# Mutating a minibinder against a MarR family regulator

Target, a MarR family transcriptional regulator from Leptonema illini: MIELKDFPDRQTIESFRKRFKEMDQSALEAWLALLQISAGLEEDLNRFLLERELQQSRFFILILLMRHPAGMTLSQLARGIGVSNPTMTGLVSRMERDGYVHRRDSPHSRREALVSITQEGNLLMEKTLPAHYKRISAIFSEMSKAERTQLQGLLKKIAVA

Starting binder, 81 residues: ERPLGRFSPFFRDFLDEFFERYGNNRRYDRYRDLYDRGRFTLRDLDDLFDLDDEPLFFFVDFVLERYGDDGIYEYWDFLDR

Backbone model:
Amino acid sequence: MIELKDFPDRQTIESFRKRFKEMDQSALEAWLALLQISAGLEEDLNRFLLERELQQSRFFILILLMRHPAGMTLSQLARGIGVSNPTMTGLVSRMERDGYVHRRDSPHSRREALVSITQEGNLLMEKTLPAHYKRISAIFSEMSKAERTQLQGLLKKIAVA
Amino acid sequence: ERPLGRFSPFFRDFLDEFFERYGNNRRYDRYRDLYDRGRFTLRDLDDLFDLDDEPLFFFVDFVLERYGDDGIYEYWDFLDR
């Protein structure tokens, strides 16, 4: 996926508005701000995980499995982190080899394994999640709880399919 | 030990494309150097897949593009040995 890293300044946007009457400047500026922050949050998460030698896919898989102690199928996991079923099969196979998850027969599908987190996987996440949550708190430290709630409400108004 | 020189041309094509695509990523420098010197092994490939998500995701796309779903499971079995 290509990411725009060179964001236009206000002067450039205003110049383009003269050429393109369809431009809603405030909407475009809000859209650019959200893209920039989203990219920054993603990069920040990647740095945090790389320092701990933990792949992002494993981090999210373990979080999902902690939420679903009874287990999740490979298809459910694949949808949960946005990867294909073949990709998830490979990820889970490697995580099982490394002792972080366990596969067993699914009560809902004989063809699809049910995946659950192991004790070793839980211990890894117990060491990782406190720092992760502190990092998120620091990111939002300049916003009050009321402002965070307001932000959530505003974001819900954005109509993306 | 599973020496890289015993692989099909497929793995060499994969690594050529991967290192070209991610040439600016310093995280892969050690593995690129090993590959360029002819010292890259099956263990190095396995370690590369565990380094971060990009090598495995790129590999899956590479195989799916050429061989479809059935091909990728065959390569997972090979790598797990």

The site is mostly helical. One part of the target presents Q55, S57 and R58, and another runs from P86 through T87, G90 and L91 to S93, R94 and R97. Binder helix 3 faces the arginines with D46, F49 and D50. Helix 4 sets D53 against target S57, with L56, F57 and V60 over the T87 and L91 surface. Helix 5 lays I72, Y73 and W76 around target P86 and reaches S93 with D80.

All structures and binding outcomes here are computed, and none has been tested experimentally. Each trial mutates the best binder so far, called the reference, and is compared with it.

## Trial 1: I72V

The I72V form of the binder is predicted to grip the target more tightly. Position 72, on helix 5, rests against target P86 as either isoleucine or valine, and with valine, binder D69 also reaches the proline. Valine keeps a branched, nonpolar side chain while shedding one carbon, which may let the helix settle better around the rigid ring. I72V becomes the reference.

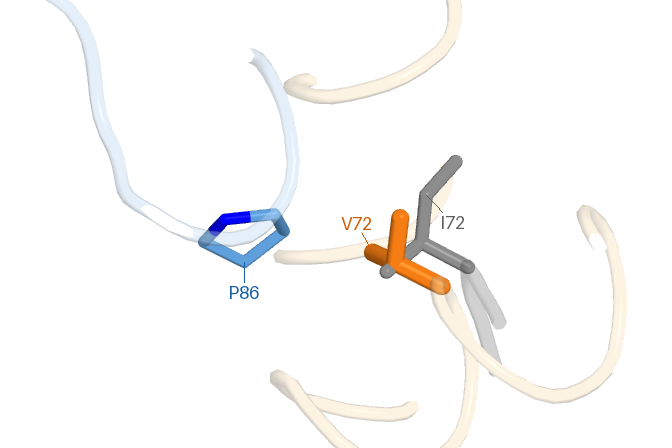
I72V beside target P86, with the old side chain in gray, the new one in orange and target residues in blue. In every panel, a dashed line is a polar contact in that particular model; some don't hold up in repeat predictions, and the text doesn't count them.

## Trial 2: F7L+P9R+D47R+F57L

If F7L+P9R+D47R+F57L is introduced, binding is expected to weaken. Binder positions 7, 9 and 47 make no lasting target contact before or after. F57, on helix 4, lies against target T87 and L91, whereas leucine only grazes T87. Losing the ring's reach is a plausible cause, but the other mutations could act through the fold or the added positive charge. The reference stands.

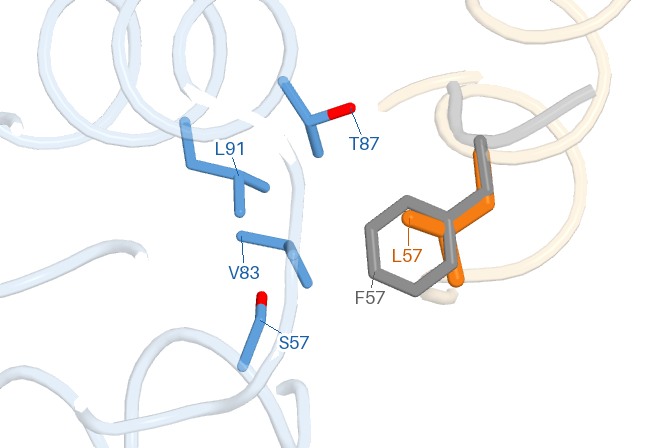
F57L with target S57, V83, T87 and L91.

## Trial 3: V72A

In the presence of V72A, modelled binding appears diminished. Alanine still touches target P86, but binder D69 no longer does. New contacts from binder F57 to target V83 and binder V60 to P86 evidently do not compensate. Since valine beats both isoleucine and alanine, I read this as a preference for intermediate size, with a lone methyl covering too little of the proline. V72 stays.

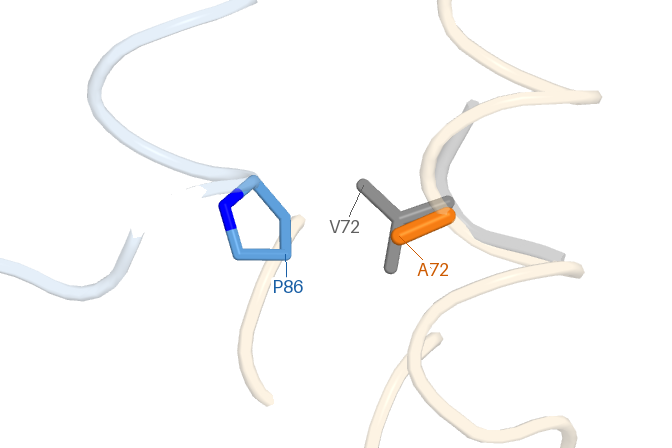
V72A against target P86.

## Trial 4: F49W

In the F49W variant, predicted recognition of the target is poorer. Both rings lean on target R94 from helix 3, but the backbone hydrogen bond that F49 makes with target Q55 is gone with tryptophan. The bulkier indole may displace the helix enough to break it. The mutation is dropped.

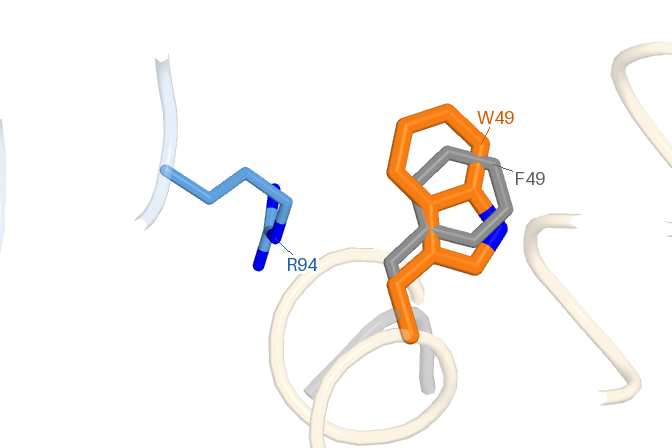
F49W beside target R94.

## Trial 5: R27Y+D50S+L51F+F57D

Checked in silico, R27Y+D50S+L51F+F57D looks like a major downgrade. The complex cannot be modelled reliably, so only the old contacts guide us. Binder R27 touches target L50, and L51 brushes Q55. D50 forms salt bridges with target R58, R94 and R97, which serine cannot do, while F57D puts a charge where a ring covers T87 and L91. Those two are the chemical suspects, though neither is isolated. The reference is unchanged.

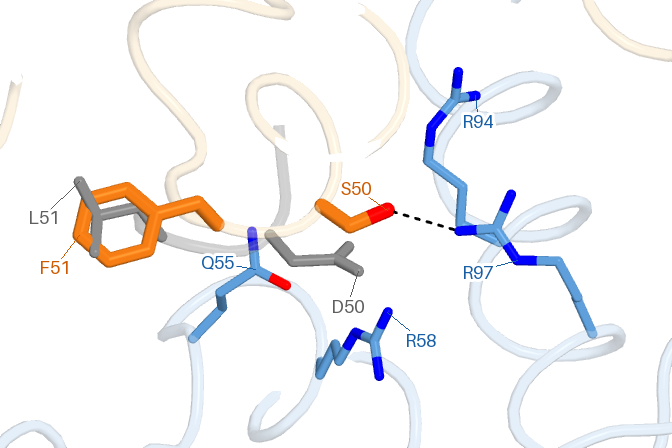
D50S and L51F with target Q55, R58, R94 and R97.

## Trial 6: G23R+F49L+D52S+D70E

The G23R+F49L+D52S+D70E form is predicted to grip the target about as tightly as the reference. Binder positions 23 and 70 stay clear of the target. L49 only skims target R94, and neither it nor the loop residue S52 keeps its predecessor's backbone hydrogen bond to Q55. Binder F57 also leaves target L91. These contacts may be dispensable, or their loss offset in some unseen way. Nothing is carried forward.

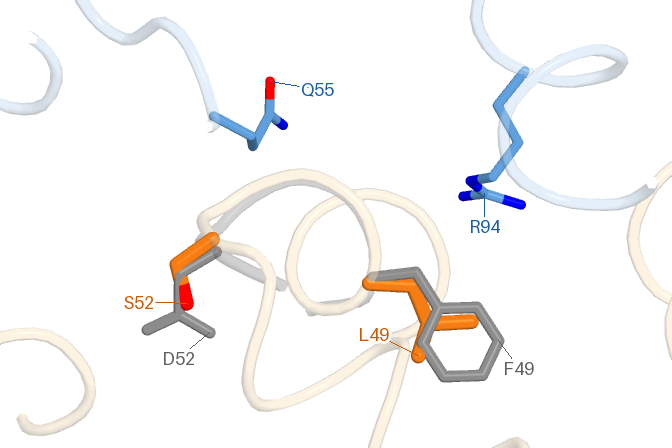
F49L and D52S near target Q55 and R94.

## Trial 7: D46A+L51M+Y73E+D80R

If D46A+L51M+Y73E+D80R is introduced, predicted binding weakens sharply, and no trustworthy arrangement emerges. Alanine cannot make the salt bridges from binder D46 to target R94 and R97. Y73E replaces the ring on target P86 and T89 with a carboxylate, and D80R turns the hydrogen-bond partner of S93 positive beside a basic surface. Any of these could hurt, while position 51 has only a glancing contact with Q55 to lose. The set is discarded.

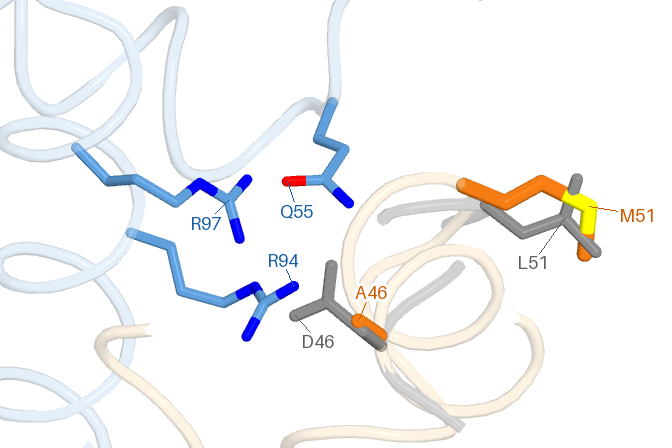
D46A and L51M with target Q55, R94 and R97.

## Trial 8: L56Y

With L56Y present, computed binding appears diminished. Leucine, on helix 4, contacts target L91. Tyrosine keeps that, extends over T87 and G90, and hydrogen-bonds to the T87 backbone, so the contacts alone do not explain the loss. Perhaps burying the hydroxyl costs more than its bond repays, or accommodating it strains the fit. The reference keeps L56.

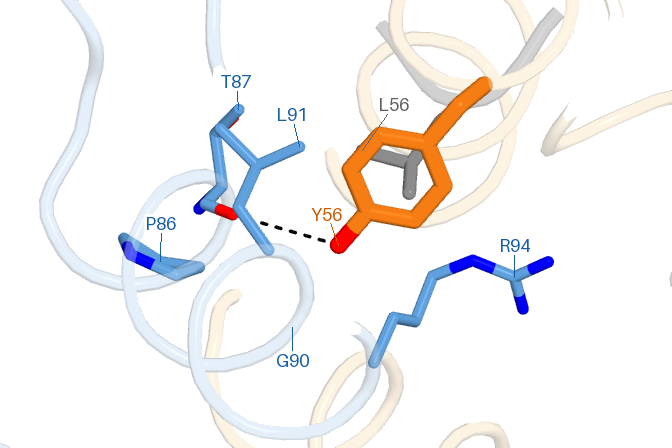
L56Y with target P86, T87, G90, L91 and R94.

## Trial 9: R2L+D52S+L56F+L64Q

In the R2L+D52S+L56F+L64Q variant, predicted recognition is better. F56 spreads beyond target L91 onto G90 and R94. Binder D53 now rests against target Q55 and hydrogen-bonds to the Q56 backbone, and binder F57 meets target S57, although binder V60 eases off T87. S52 gives up the backbone bond to Q55, position 64 trades a faint touch on P86 for one on S84, and position 2 stays away from the target.

Glycine leaves room for a flat ring, and phenylalanine offers one without tyrosine's hydroxyl. That makes L56F an attractive explanation, but the gain belongs to the group. All four mutations enter the reference.

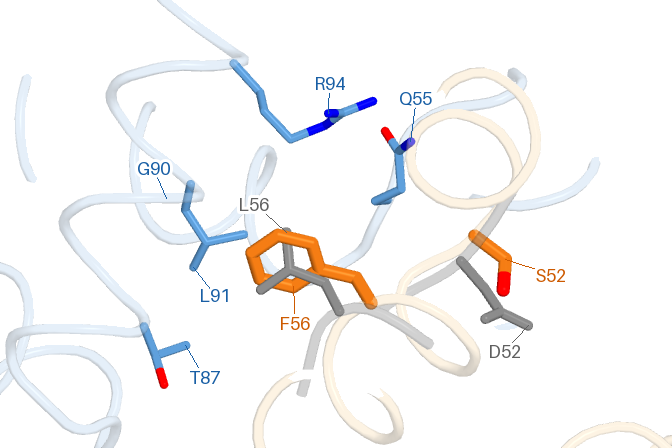
L56F and D52S with target Q55, T87, G90, L91 and R94.

## Trial 10: F49M+S52Y+Q64N+W76T

Computationally, F49M+S52Y+Q64N+W76T looks like a severe step down, with no dependable placement on the target. In the reference, binder W76 covers target G90 and hydrogen-bonds to the P86 backbone, and threonine is probably too short for either job. F49M also alters the contact with R94, while positions 52 and 64 are marginal to begin with. I suspect the tryptophan most, without being able to separate it. The reference holds.

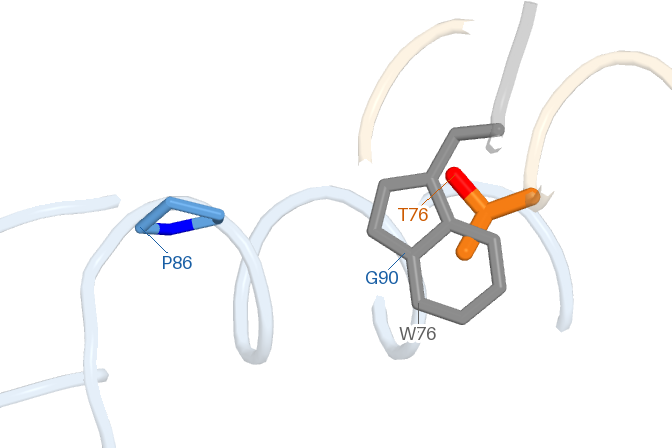
W76T with target P86 and G90.

## Trial 11: F49L+L51F

The F49L+L51F form is predicted to hold the target more tightly. The direct contacts of these helix 3 residues hardly change: L49 still leans on target R94, and F51 only brushes Q55, as leucine does. Between them, however, binder D50 now nestles against R94 in addition to its salt bridges. Moving the bulk from 49 to 51 may seat the helix better. Each mutation has appeared in an earlier mixed set without a gain, so context may matter. The pair joins the reference.

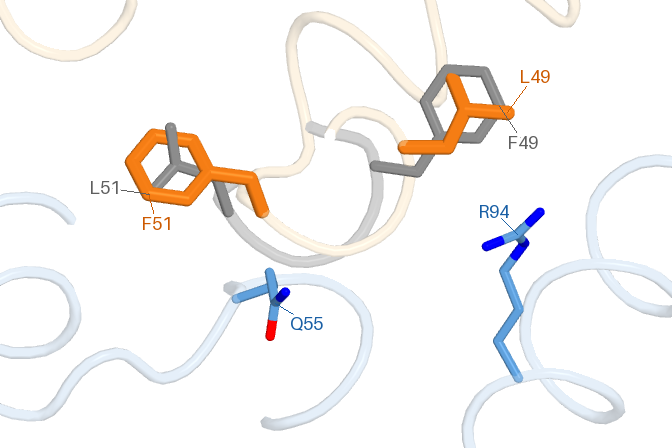
F49L and L51F near target Q55 and R94.

## Trial 12: L49Q+D53Q

If L49Q+D53Q is introduced, binding is expected to weaken greatly. The contacts give little warning. Q49 stays on target R94 and adds a hydrogen bond, while Q53 reproduces the aspartate's interactions with target Q55, Q56 and S57. Binder F56 and F57 gain some packing, though D80 loses its bond to target S93. Removing a negative charge near target R58, or making position 49 polar, could be the cost. Both mutations are dropped.

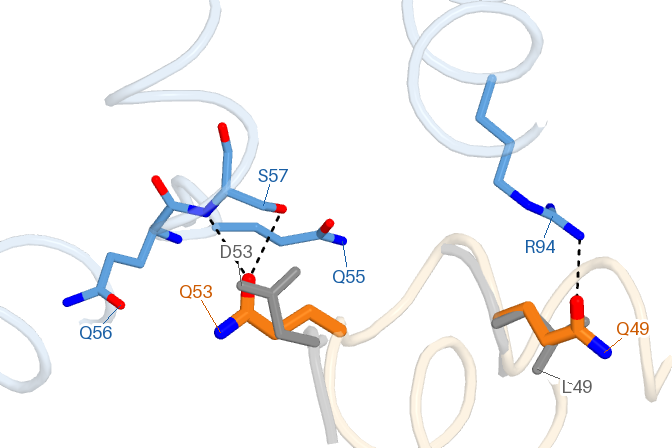
D53Q and L49Q with target Q55, Q56, S57 and R94.

## Trial 13: V60L+Y73L

In the presence of V60L+Y73L, predicted binding appears much diminished, and the binder's position becomes uncertain. Binder V60 only skims target T87, whereas Y73 lies across P86 and T89. Leucine at 73 stays hydrophobic but lacks the flat aromatic face that suits a proline ring. The larger side chain at 60 could also crowd the interface or the binder's core. Neither is kept.

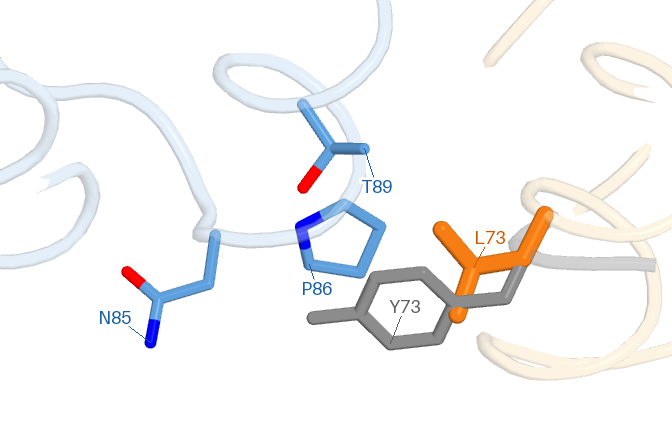
Y73L with target N85, P86 and T89.

## Trial 14: D80M

In the D80M variant, modelled recognition is essentially intact. The aspartate on helix 5 hydrogen-bonds to target S93, while methionine lies along S93, R94 and R97. Arginines have long aliphatic stems, so this packing plausibly makes up for the lost polar contact. Position 80 therefore does not seem to need an acid, but with no clear gain, the reference keeps D80.

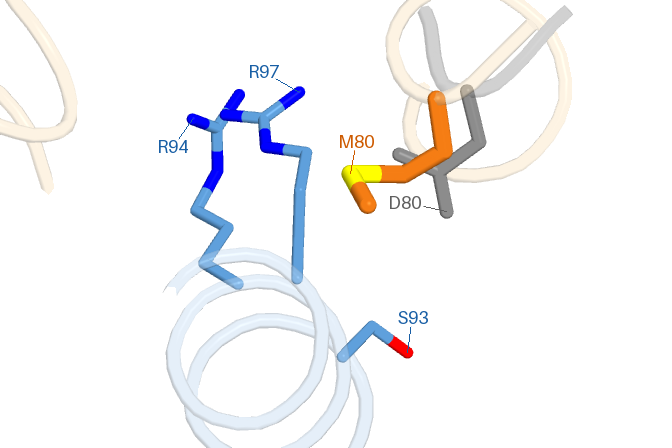
D80M with target S93, R94 and R97.

## Trial 15: N25D+L49F+F51L+D80R

Checked in silico, N25D+L49F+F51L+D80R looks like a large downgrade. Binder position 25 remains off the interface. With the helix 3 pair reverted, position 49 still meets target R94, but D50 loses its close packing there. Binder F57 shifts from target S57 and V83 to L91. R80 loses the bond to S93 and approaches target R103, a like charge. Undoing a favorable pair and adding repulsion probably both contribute. The reference is retained.

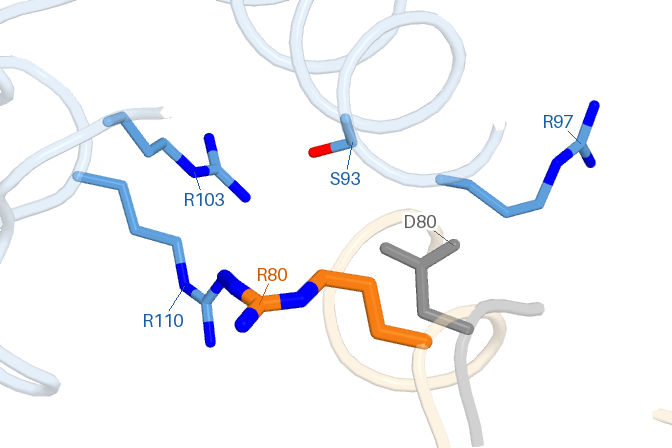
D80R with target S93, R97, R103 and R110.

## Trial 16: F56L+W76L

The F56L+W76L form is predicted to grip the target far less tightly. L56 keeps target L91 and R94 but uncovers G90. L76 still touches G90 but lacks the indole NH to bond with the P86 backbone. Binder D53 also loses target Q55 and Q56, and binder F57 leaves target S57. Gains elsewhere, including a salt bridge from binder D80 to target R97, do not rescue it. The surface around G90 seems to need broad rings, and the reference keeps both.

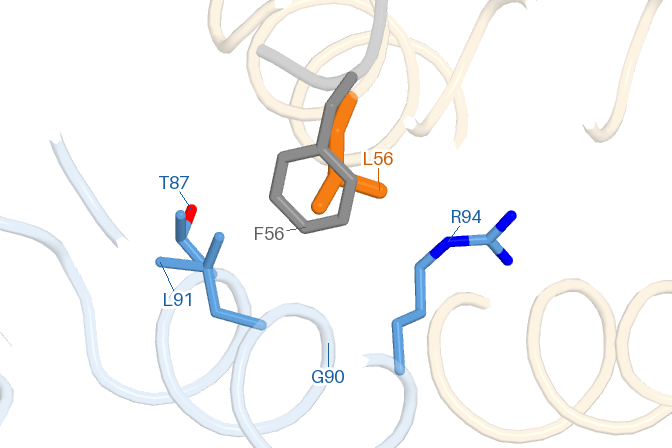
F56L with target T87, G90, L91 and R94.

## Trial 17: F56L+D80R

If F56L+D80R is introduced, computed binding weakens. L56 retreats to target L91 alone, and binder V60 returns to T87. Binder D53 and F57 lose the same contacts as in trial 16, suggesting that the ring at 56 helps position its neighbors. R80 keeps a hydrogen bond to target S93 but again sits near R103. The milder loss here, with W76 intact, hints that W76L costs more than D80R. The reference stays as it is.

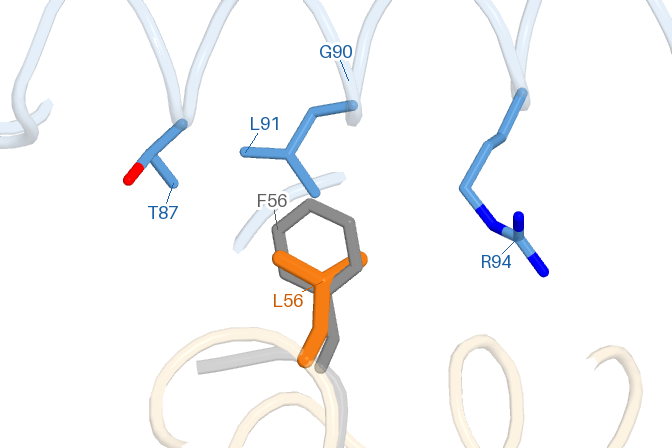
F56L against target T87, G90, L91 and R94.

## Trial 18: D69F+Y73H

With D69F+Y73H present, predicted binding appears greatly diminished. F69 touches target P86 just as the aspartate does, but H73 leaves the proline and only grazes T89. Over on helix 3, binder L49 and D50 lose their packing against target R94, suggesting a shift of the whole binder. The smaller, more polar histidine may be a poor substitute for tyrosine, though the bulk at 69 could share the blame. The pair is not adopted.

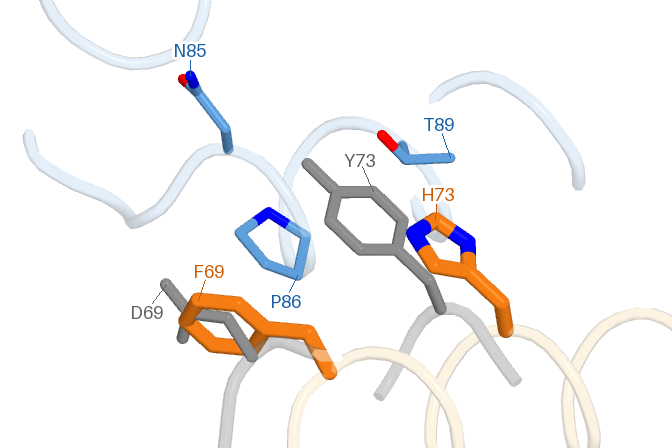
Y73H and D69F with target N85, P86 and T89.

## What the target wants

The best design comes from trial 11 and carries R2L+F49L+L51F+D52S+L56F+L64Q+I72V. Its interface is confidently modelled, and its predicted binding is far better than that of the starting binder.

Final sequence: ELPLGRFSPFFRDFLDEFFERYGNNRRYDRYRDLYDRGRFTLRDLDDLLDFSDEPFFFFVDFVQERYGDDGVYEYWDFLDR

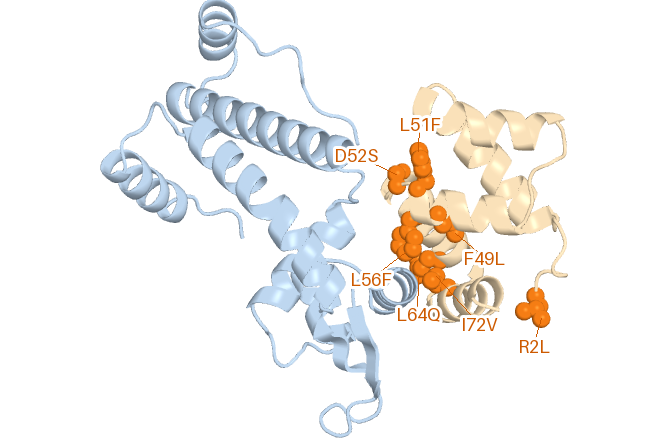
The whole final complex, with the target in pale blue, the binder in pale orange and side chains that differ from the start as orange spheres.

The predictions favor acids facing the target's arginines: binder D46 and D50 with R94 and R97, and D50 also with R58, despite the nearby target D98. They also favor keeping binder D53 at target Q55 to S57. Binder L49, paired with F51, suits the flank of R94.

Over the target surface from V83 to L91, they favor phenylalanines at binder 56 and 57. Around target P86, they favor the mid-sized V72, the aromatic Y73, and W76, which both covers G90 and bonds to the proline's backbone. Evidence for the acids and these aromatics comes from combined mutations, so their individual shares remain uncertain. Binder position 80 accepts either aspartate or methionine.

The single mutations argue against tryptophan at binder 49, tyrosine at 56 and alanine at 72. The combinations argue against stripping the acids, shrinking the interface aromatics or placing arginine at 80 near target R103. An extra hydrogen bond alone is no assurance of better predicted binding.